# Reshaping a nanobody against a DUF2218 domain

The starting design was a nanobody modelled on the strands and adjoining loops of its target, a DUF2218 domain-containing protein from Actinomycetes. Nothing was measured experimentally; all structures and binding effects are computational predictions.

Target sequence: MTTAEGLVTTGRADRYLDQFAKHLAHQPGGIQARSDPDGSLLVDFGGATCRLRATADSLILYAEAAAPEELGGLQRRLTERLEQLGRRDGLAVRWSPDFIAAAPSEAGDHRGHGHHR

Starting nanobody: EVQLVESGGGLVQPGGSLTLSCAASGSVGRLYLMAWYRQAPGKKRELVAGILRKSLANYMDSVKGRFTISRDNAKNSVYLQMNSLRAEDTAVYYCTATDFGRGGSRNYKYWGQGTLVTVSS

Modelled complex:
Amino acid sequence: MTTAEGLVTTGRADRYLDQFAKHLAHQPGGIQARSDPDGSLLVDFGGATCRLRATADSLILYAEAAAPEELGGLQRRLTERLEQLGRRDGLAVRWSPDFIAAAPSEAGDHRGHGHHR
Amino acid sequence: EVQLVESGGGLVQPGGSLTLSCAASGSVGRLYLMAWYRQAPGKKRELVAGILRKSLANYMDSVKGRFTISRDNAKNSVYLQMNSLRAEDTAVYYCTATDFGRGGSRNYKYWGQGTLVTVSS
Repeated sequence: MTTAEGLVTTGRADRYLDQFAKHLAHQPGGIQARSDPDGSLLVDFGGATCRLRATADSLILYAEAAAPEELGGLQRRLTERLEQLGRRDGLAVRWSPDFIAAAPSEAGDHRGHGHHR
Repeated sequence: EVQLVESGGGLVQPGGSLTLSCAASGSVGRLYLMAWYRQAPGKKRELVAGILRKSLANYMDSVKGRFTISRDNAKNSVYLQMNSLRAEDTAVYYCTATDFGRGGSRNYKYWGQGTLVTVSS
């Protein structure tokens, strides 16, 4: 099992988690999603999963897959959809480790996305 | 079951530095999020910094650039390096954590007893 953690710093984490869950319910795009009663969201990407959880100041992601390639695919898709959803707030997803470069990718999706220390 | 024990608090002059430590014991292999909160007299407890198991970290705005959170998973410990301390940093600092495997709860599950930091001339 390969795992990664993701972090989005935002004071609106609850709002974004709810909006993301609703977006997936209407436009799944091959993603299975389940909202749990405790407020977390479990996303299944057909070979990789991610649990999203909100705190007062962050959206926290825990992802796992059998291989780094599959995990990188999930990371790319979740990053794109979350950052699009949070464009007005400048949401940025940071991952550790970041496997996006390890996934079989189309051109233009390599590491170097402007992550800062 | 996890227990958290803080250390390193004390009295320090403005502009000084302290390092807080928090050691976790018990079923620590799945500690997912560890954080430092602080509470000053008469104020609500507030997040200072949080760190995920693979060392992604965030900080409240007023401490960015001055405080650094880190963790050592081999020692099940989390640290807060506090530099350029100011009087408004005076508070009881609490270590806190939650595990990944329980499903989503917004509340931190495990809390330490706190360590006092006083910044005063």

Numbering runs sequentially along each chain. The nanobody's CDR2 formed backbone hydrogen bonds to target Glu5, Arg94 and Ser96, while CDR1 covered target Ile60 and Tyr62. CDR3 reached target Asp38 and Arg53, and framework Leu47 rested against target Asp57.

Each step altered the incumbent, the best design so far. Replacements always refer to nanobody residues.

## Step 1: Phe100Ile + Ser105Lys

In CDR3, Phe100 lay against target Tyr62 and made a backbone hydrogen bond to target Arg53; Ser105 grazed target Asp38 and Arg53. The variant was predicted to bind far worse. It could not be placed reliably, so contacts offered no explanation.

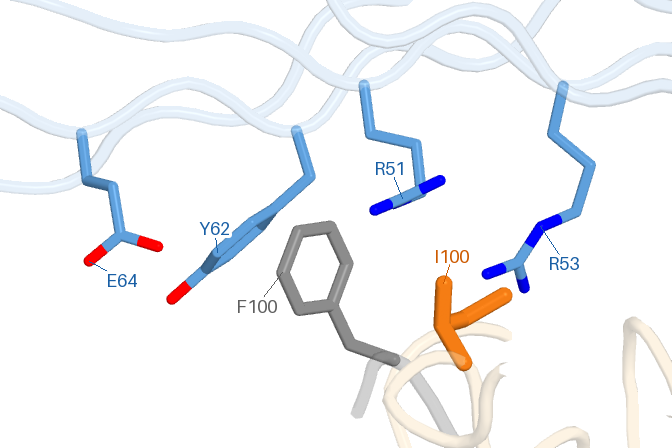
Phe100Ile overlaid on the earlier pose near target Arg51, Arg53, Tyr62 and Glu64, with the old side chain gray, the new one orange and target residues blue. In every panel, a dashed line is a polar contact in that particular model; a bond that most other predictions lack is treated as absent in the text.

## Step 2: Tyr32Ile + Arg102Ala

Tyr32 in CDR1 touched target Glu5, Ile60 and Tyr62, whereas Arg102 in CDR3 had no lasting partner. This pair came out far ahead in the prediction and became the incumbent.

Ile32 kept the same neighbors, Ala102 brushed target Arg51, and nanobody Tyr108 settled against target Arg53. Isoleucine may have fitted the patch more neatly, or removing a positive charge near target arginines may have eased repulsion.

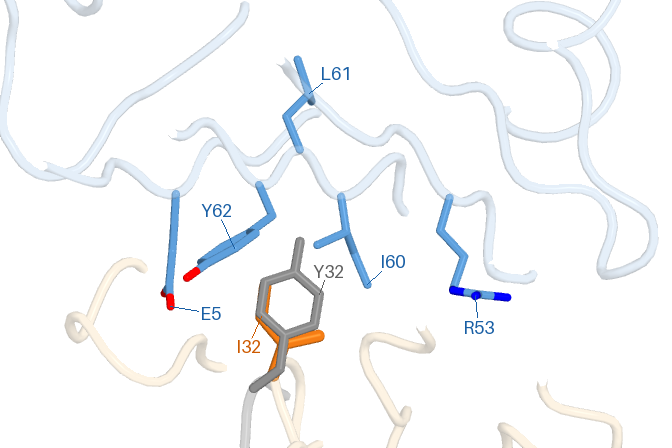
Tyr32Ile beside target Glu5, Ile60 and Tyr62.

## Step 3: Asp99Trp + Phe100Lys

In CDR3, Asp99 skimmed target Arg53, while Phe100 bonded to it through the backbone and contacted target Arg51 and Tyr62. The predicted effect was strongly negative, and no dependable pose emerged. Removing an acid and adding lysine beside two arginines plausibly caused repulsion, though tryptophan's bulk could also have mattered.

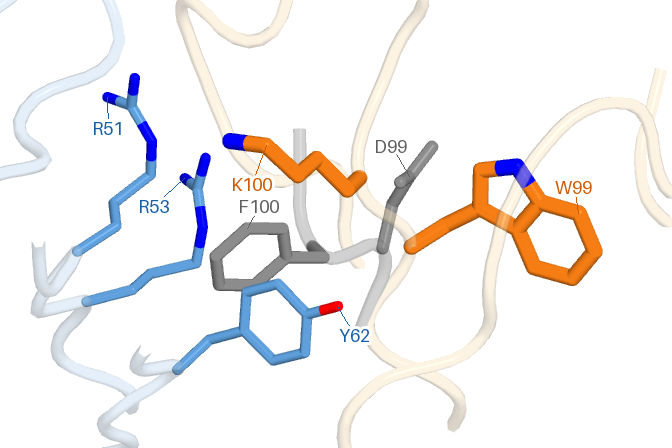
Asp99Trp + Phe100Lys overlaid on the earlier pose near target Arg51, Arg53 and Tyr62.

## Step 4: Thr98Val + Ala102Ser

Thr98 in CDR3 leaned on target Ile60, and Ala102 just reached target Arg51. Predicted binding was essentially unchanged, so the incumbent stayed. Val98 only grazed target Arg53 and Thr55, while Ser102 made a backbone hydrogen bond to target Arg51, perhaps offsetting the lost packing.

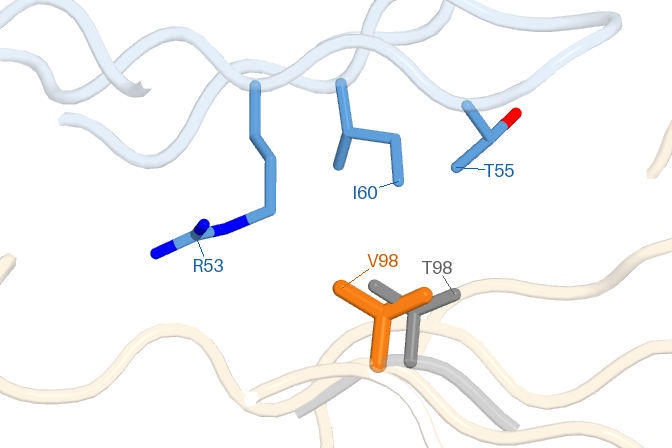
Thr98Val among target Arg53, Thr55 and Ile60.

## Step 5: Arg53Asn + Phe100Val

The nanobody's own Arg53, in CDR2, held target Glu5 by a salt bridge and a backbone hydrogen bond. Phe100 lay against target Arg51 and Tyr62. The variant came out about level in the prediction and was not kept.

Asn53 retained the backbone bond and exchanged the salt bridge for a hydrogen bond. Val100 preserved the ring's partners and added target Ile60, suggesting that an aromatic residue was not essential.

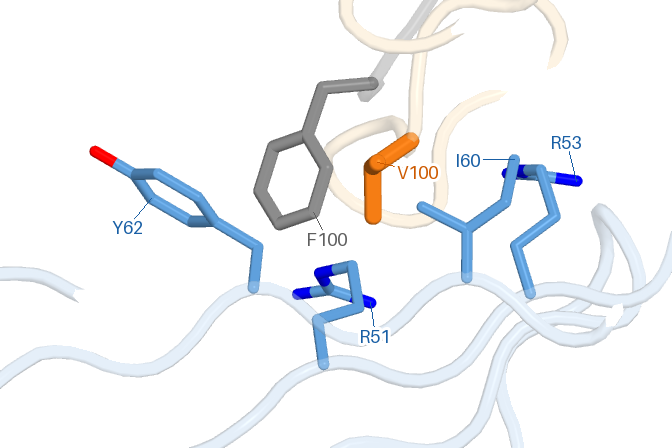
Phe100Val facing target Arg51, Arg53, Ile60 and Tyr62.

## Step 6: Asn58Glu + Thr98Val

Asn58 in CDR2 touched target Leu7 and Thr9 and hydrogen-bonded to target Thr9 and Ser58; Thr98 met target Ile60. The pair was predicted to bind better, and both replacements were carried forward.

Glu58 kept both hydrogen bonds, and Val98 rested on target Arg53. Nanobody Arg30 gained a salt bridge to target Glu64, while nanobody Phe100 traded its backbone bond for packing against target Arg53 and Ile60. Since Thr98Val had appeared in a neutral pair, glutamate, a strong hydrogen-bond acceptor, may have contributed, but neither replacement was tested alone.

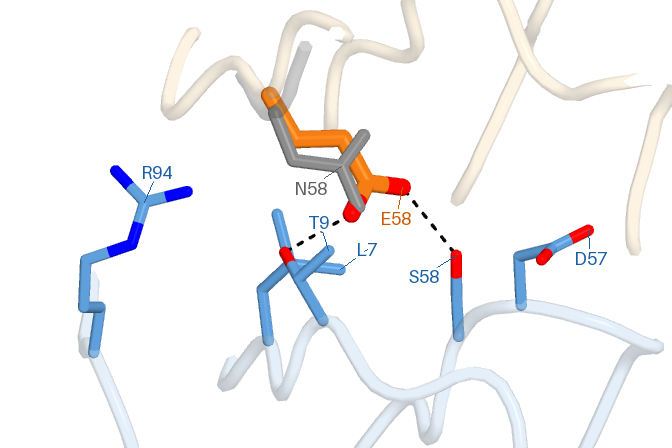
Asn58Glu beside target Leu7, Thr9 and Ser58.

## Step 7: Arg30Gly + Tyr108Ala

Arg30 in CDR1 engaged target Tyr62 and Glu64. Tyr108 in CDR3 lay against target Asp38 and Arg53 and hydrogen-bonded to the backbone of target Ala54. The change was predicted to destabilize the complex. Neither small residue held a contact, and nanobody Val98 and Asp99 lost interactions with target Arg53, so the larger side chains may also have supported their neighbors.

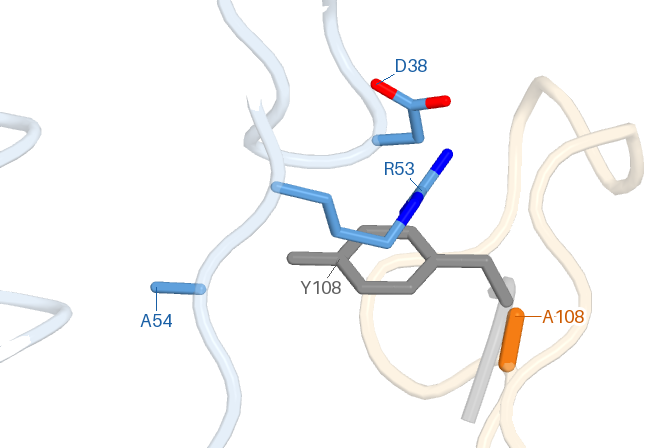
Tyr108Ala near target Asp38, Arg53 and Ala54.

## Step 8: Glu58Leu + Lys109Ser

Glu58 hydrogen-bonded to target Thr9 and Ser58, and Lys109 in CDR3 touched target Thr55. This combination was computed to be unfavorable. Leu58 still met target Leu7 but could not bond to the two hydroxyl-bearing residues, and Ser109 lost contact. Either loss could explain the result.

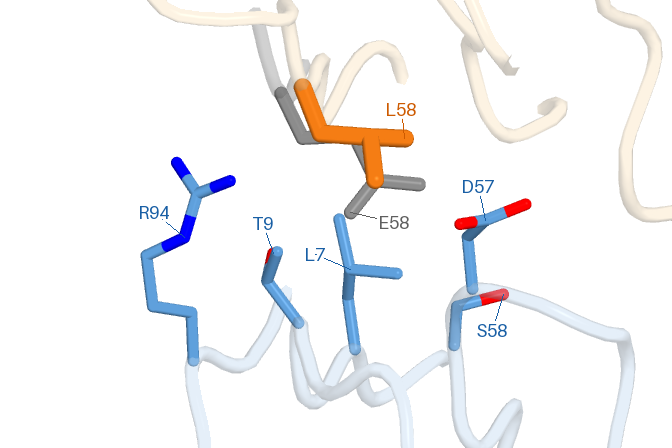
Glu58Leu beside target Leu7, Thr9 and Ser58.

## Step 9: Phe100Val + Gly103Asp

Phe100 now spanned target Arg51, Arg53, Ile60 and Tyr62, and nearby Gly103 formed a backbone hydrogen bond to target Arg53. The variant came out behind in the prediction.

Val100 packed against only target Arg51 and Tyr62, though it made a backbone bond to target Arg53; Asp103 found no stable partner. Valine had been tolerated in an earlier background, so losing glycine's flexibility is a plausible cause.

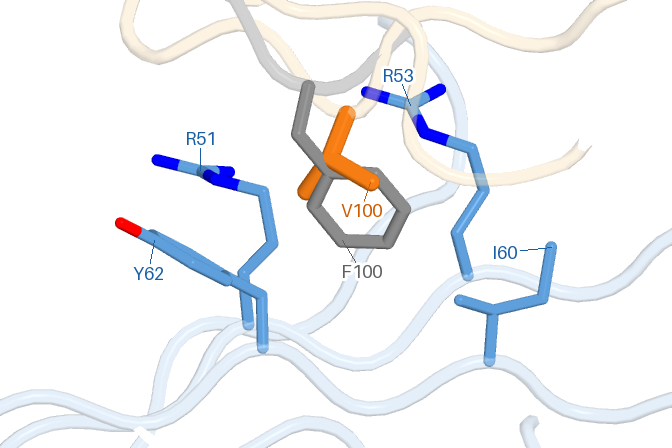
Phe100Val among target Arg51, Arg53, Ile60 and Tyr62.

## Step 10: Ile32Gly + Arg106Lys

Ile32 covered target Glu5, Ile60 and Tyr62, while Arg106 in CDR3 brushed target Asp38. The predicted effect was negative. Neither new residue maintained contact, and uncovering the partly hydrophobic patch probably cost more than exchanging one peripheral positive charge for another.

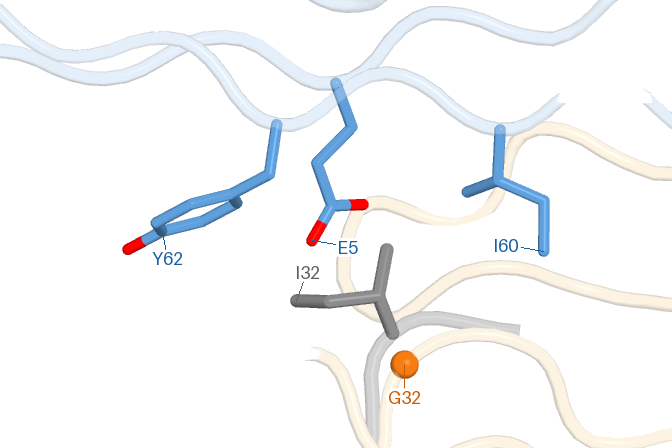
Ile32Gly over target Glu5, Ile60 and Tyr62.

## Step 11: Arg53Val + Phe100Asp

Nanobody Arg53 paired with target Glu5, and Phe100 sat among target Arg51, Arg53, Ile60 and Tyr62. Together the replacements were predicted to destabilize the complex greatly.

Val53 kept only the backbone bond, and Asp100 scarcely reached target Arg53. Nanobody Ile32 also lost packing. Despite the nearby arginines, a short acid seemed a poor substitute for a nonpolar surface.

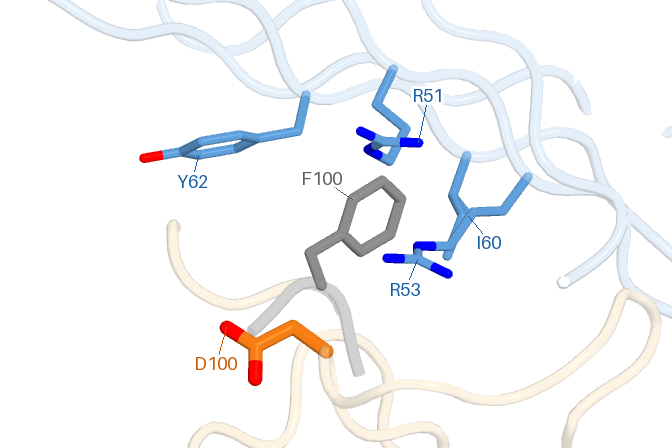
Phe100Asp facing target Arg51, Arg53, Ile60 and Tyr62.

## Step 12: Gly103Arg + Gly104Ser

These CDR3 glycines made backbone hydrogen bonds to target Arg53 and Asp38, respectively. The computed effect was negligible, and the incumbent remained. Both new residues merely grazed target Asp38, suggesting that those bonds were dispensable. Any penalty from Gly103Asp in step 9 may therefore have been specific to aspartate rather than a need for glycine.

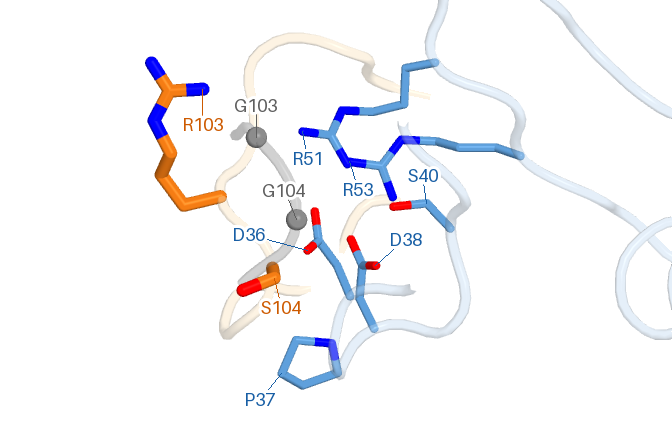
Gly103Arg + Gly104Ser near target Asp36, Asp38, Arg51 and Arg53.

## Step 13: Glu58Gln + Arg106Gly

Glu58 touched target Leu7 and bonded to target Thr9 and Ser58; Arg106 lay at the edge of target Asp38. The variant was predicted to bind about equally well and was not adopted. Gln58 reproduced glutamate's contacts and Gly106 remained marginal, implying that hydrogen bonding mattered more than charge at position 58.

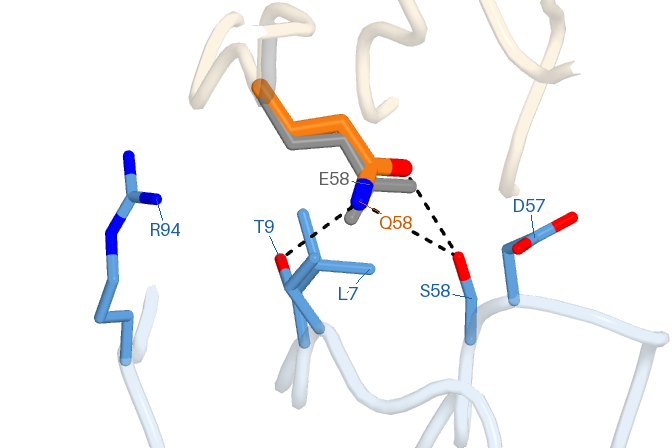
Glu58Gln beside target Leu7, Thr9 and Ser58.

## Step 14: Ile32Leu + Leu52Tyr

Ile32 rested on target Glu5, Ile60 and Tyr62, and Leu52 in CDR2 on target Glu5 and Leu7. In the prediction, this pair fell far behind. Tyrosine may have crowded the interface, or leucine's branching may have fitted poorly, but there was no trustworthy pose to distinguish them.

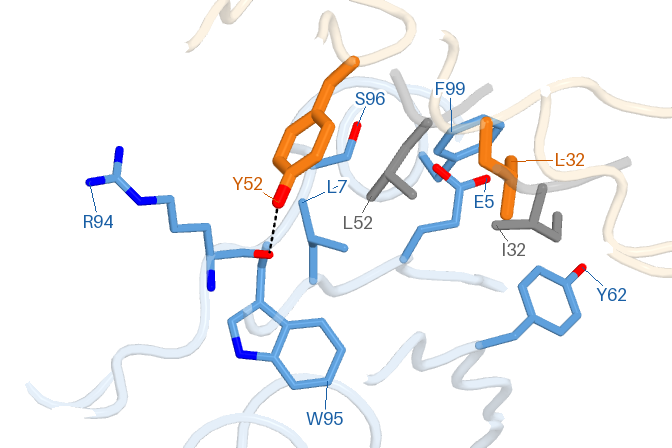
Ile32Leu + Leu52Tyr near target Glu5, Leu7, Tyr62 and Trp95.

## Step 15: Arg30Val + Phe100Trp

Arg30 lay against and hydrogen-bonded to target Tyr62 and formed a salt bridge with target Glu64. Phe100 contacted target Arg51, Arg53, Ile60 and Tyr62. The variant was predicted to bind worse. Trp100 retained all the ring's partners while Val30 had none, which points tentatively to the missing arginine.

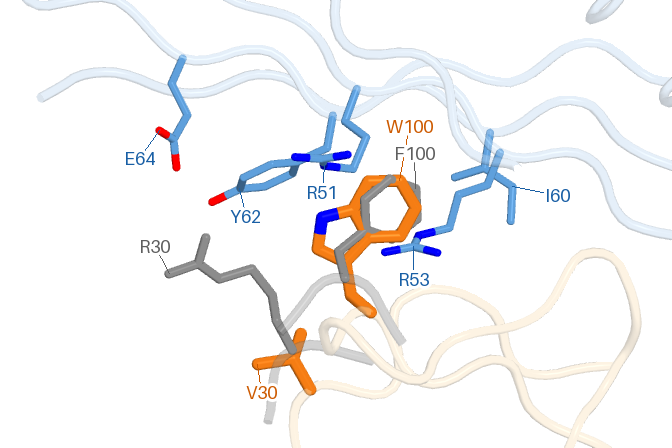
Arg30Val + Phe100Trp beside target Arg51, Arg53, Ile60, Tyr62 and Glu64.

## Step 16: Arg53Thr + Ser105Ile

Nanobody Arg53 formed its salt bridge with target Glu5, and Ser105 skimmed target Asp38. Predicted binding hardly moved, leaving the incumbent in place. Thr53 kept the backbone bond and Ile105 stayed peripheral. As in step 5, the salt bridge appeared optional.

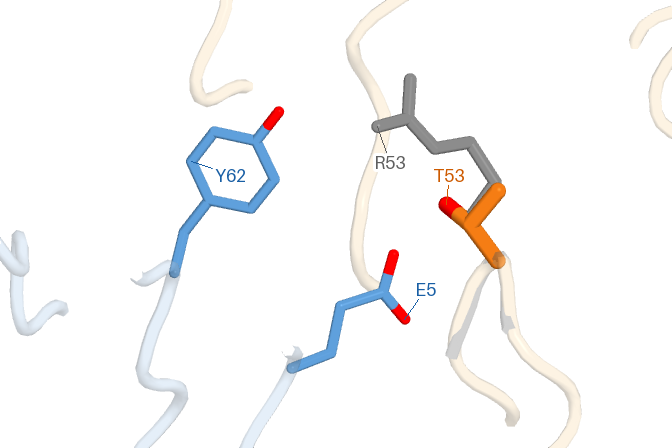
Arg53Thr near target Glu5 and Tyr62.

## Step 17: Leu33Val + Tyr108Arg

Leu33 in CDR1 touched target Ile60, and Tyr108 engaged target Asp38, Arg53 and Ala54. The pair was computed to be highly unfavorable. Val33 still reached target Ile60, but Arg108 held no contact, and nanobody Arg30, Ile32 and Leu52 each lost an interaction. Replacing a ring with a positive charge beside target Arg53 may have unsettled the wider interface.

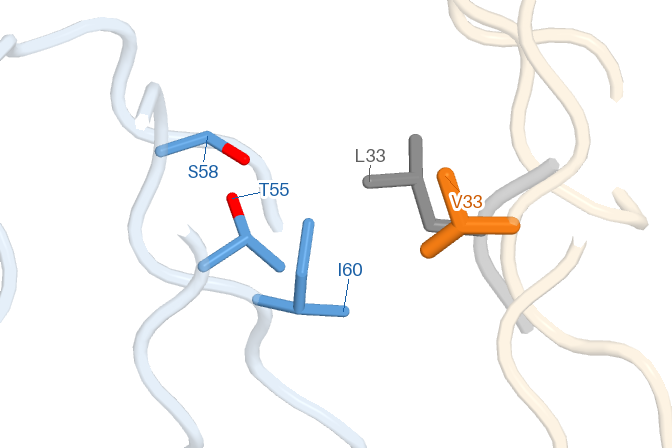
Leu33Val beside target Thr55, Ser58 and Ile60.

## The design with Tyr32Ile + Asn58Glu + Thr98Val + Arg102Ala

The best design combined steps 2 and 6 and was predicted to bind far better than the start, with a confidently modelled interface.

Final sequence: EVQLVESGGGLVQPGGSLTLSCAASGSVGRLILMAWYRQAPGKKRELVAGILRKSLAEYMDSVKGRFTISRDNAKNSVYLQMNSLRAEDTAVYYCTAVDFGAGGSRNYKYWGQGTLVTVSS

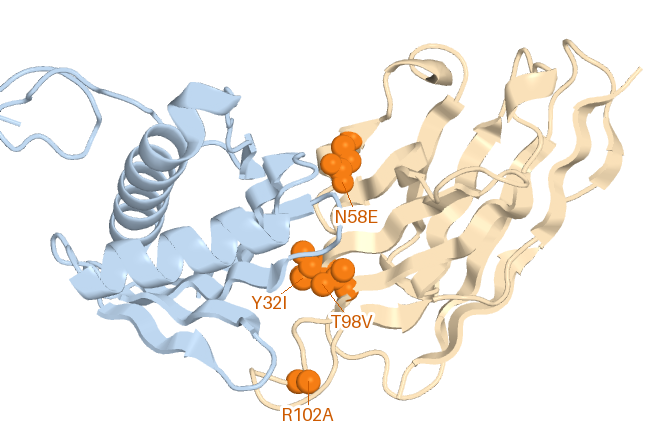
The whole final complex, with the target pale blue, the nanobody pale orange and side chains that differ from the start as orange spheres.

## What this target wants from a binder

Because replacements came in pairs, preferences at single positions remain inferences. The predictions favored nonpolar cover over target Ile60 and Tyr62, supplied by nanobody Ile32, Leu33 and Phe100. Valine at position 100 was tolerated in one pair, but hydrophobicity alone was no guarantee. Around this center, they favored nanobody Tyr108 against target Arg53, nanobody Arg30 reaching target Tyr62 and Glu64, and glutamate or glutamine at position 58 bonding to target Thr9 and Ser58.

CDR2 anchored the modelled complex through backbone hydrogen bonds, with its Leu52 and Leu56 against target Leu7. Nanobody positions 53 and 104 to 106 accepted some variety.

The predictions disfavored designs with a charge at nanobody position 100, tyrosine at 52, leucine at 58 or aspartate at 103, and those that gave up the contacts of Arg30, Ile32 or Tyr108.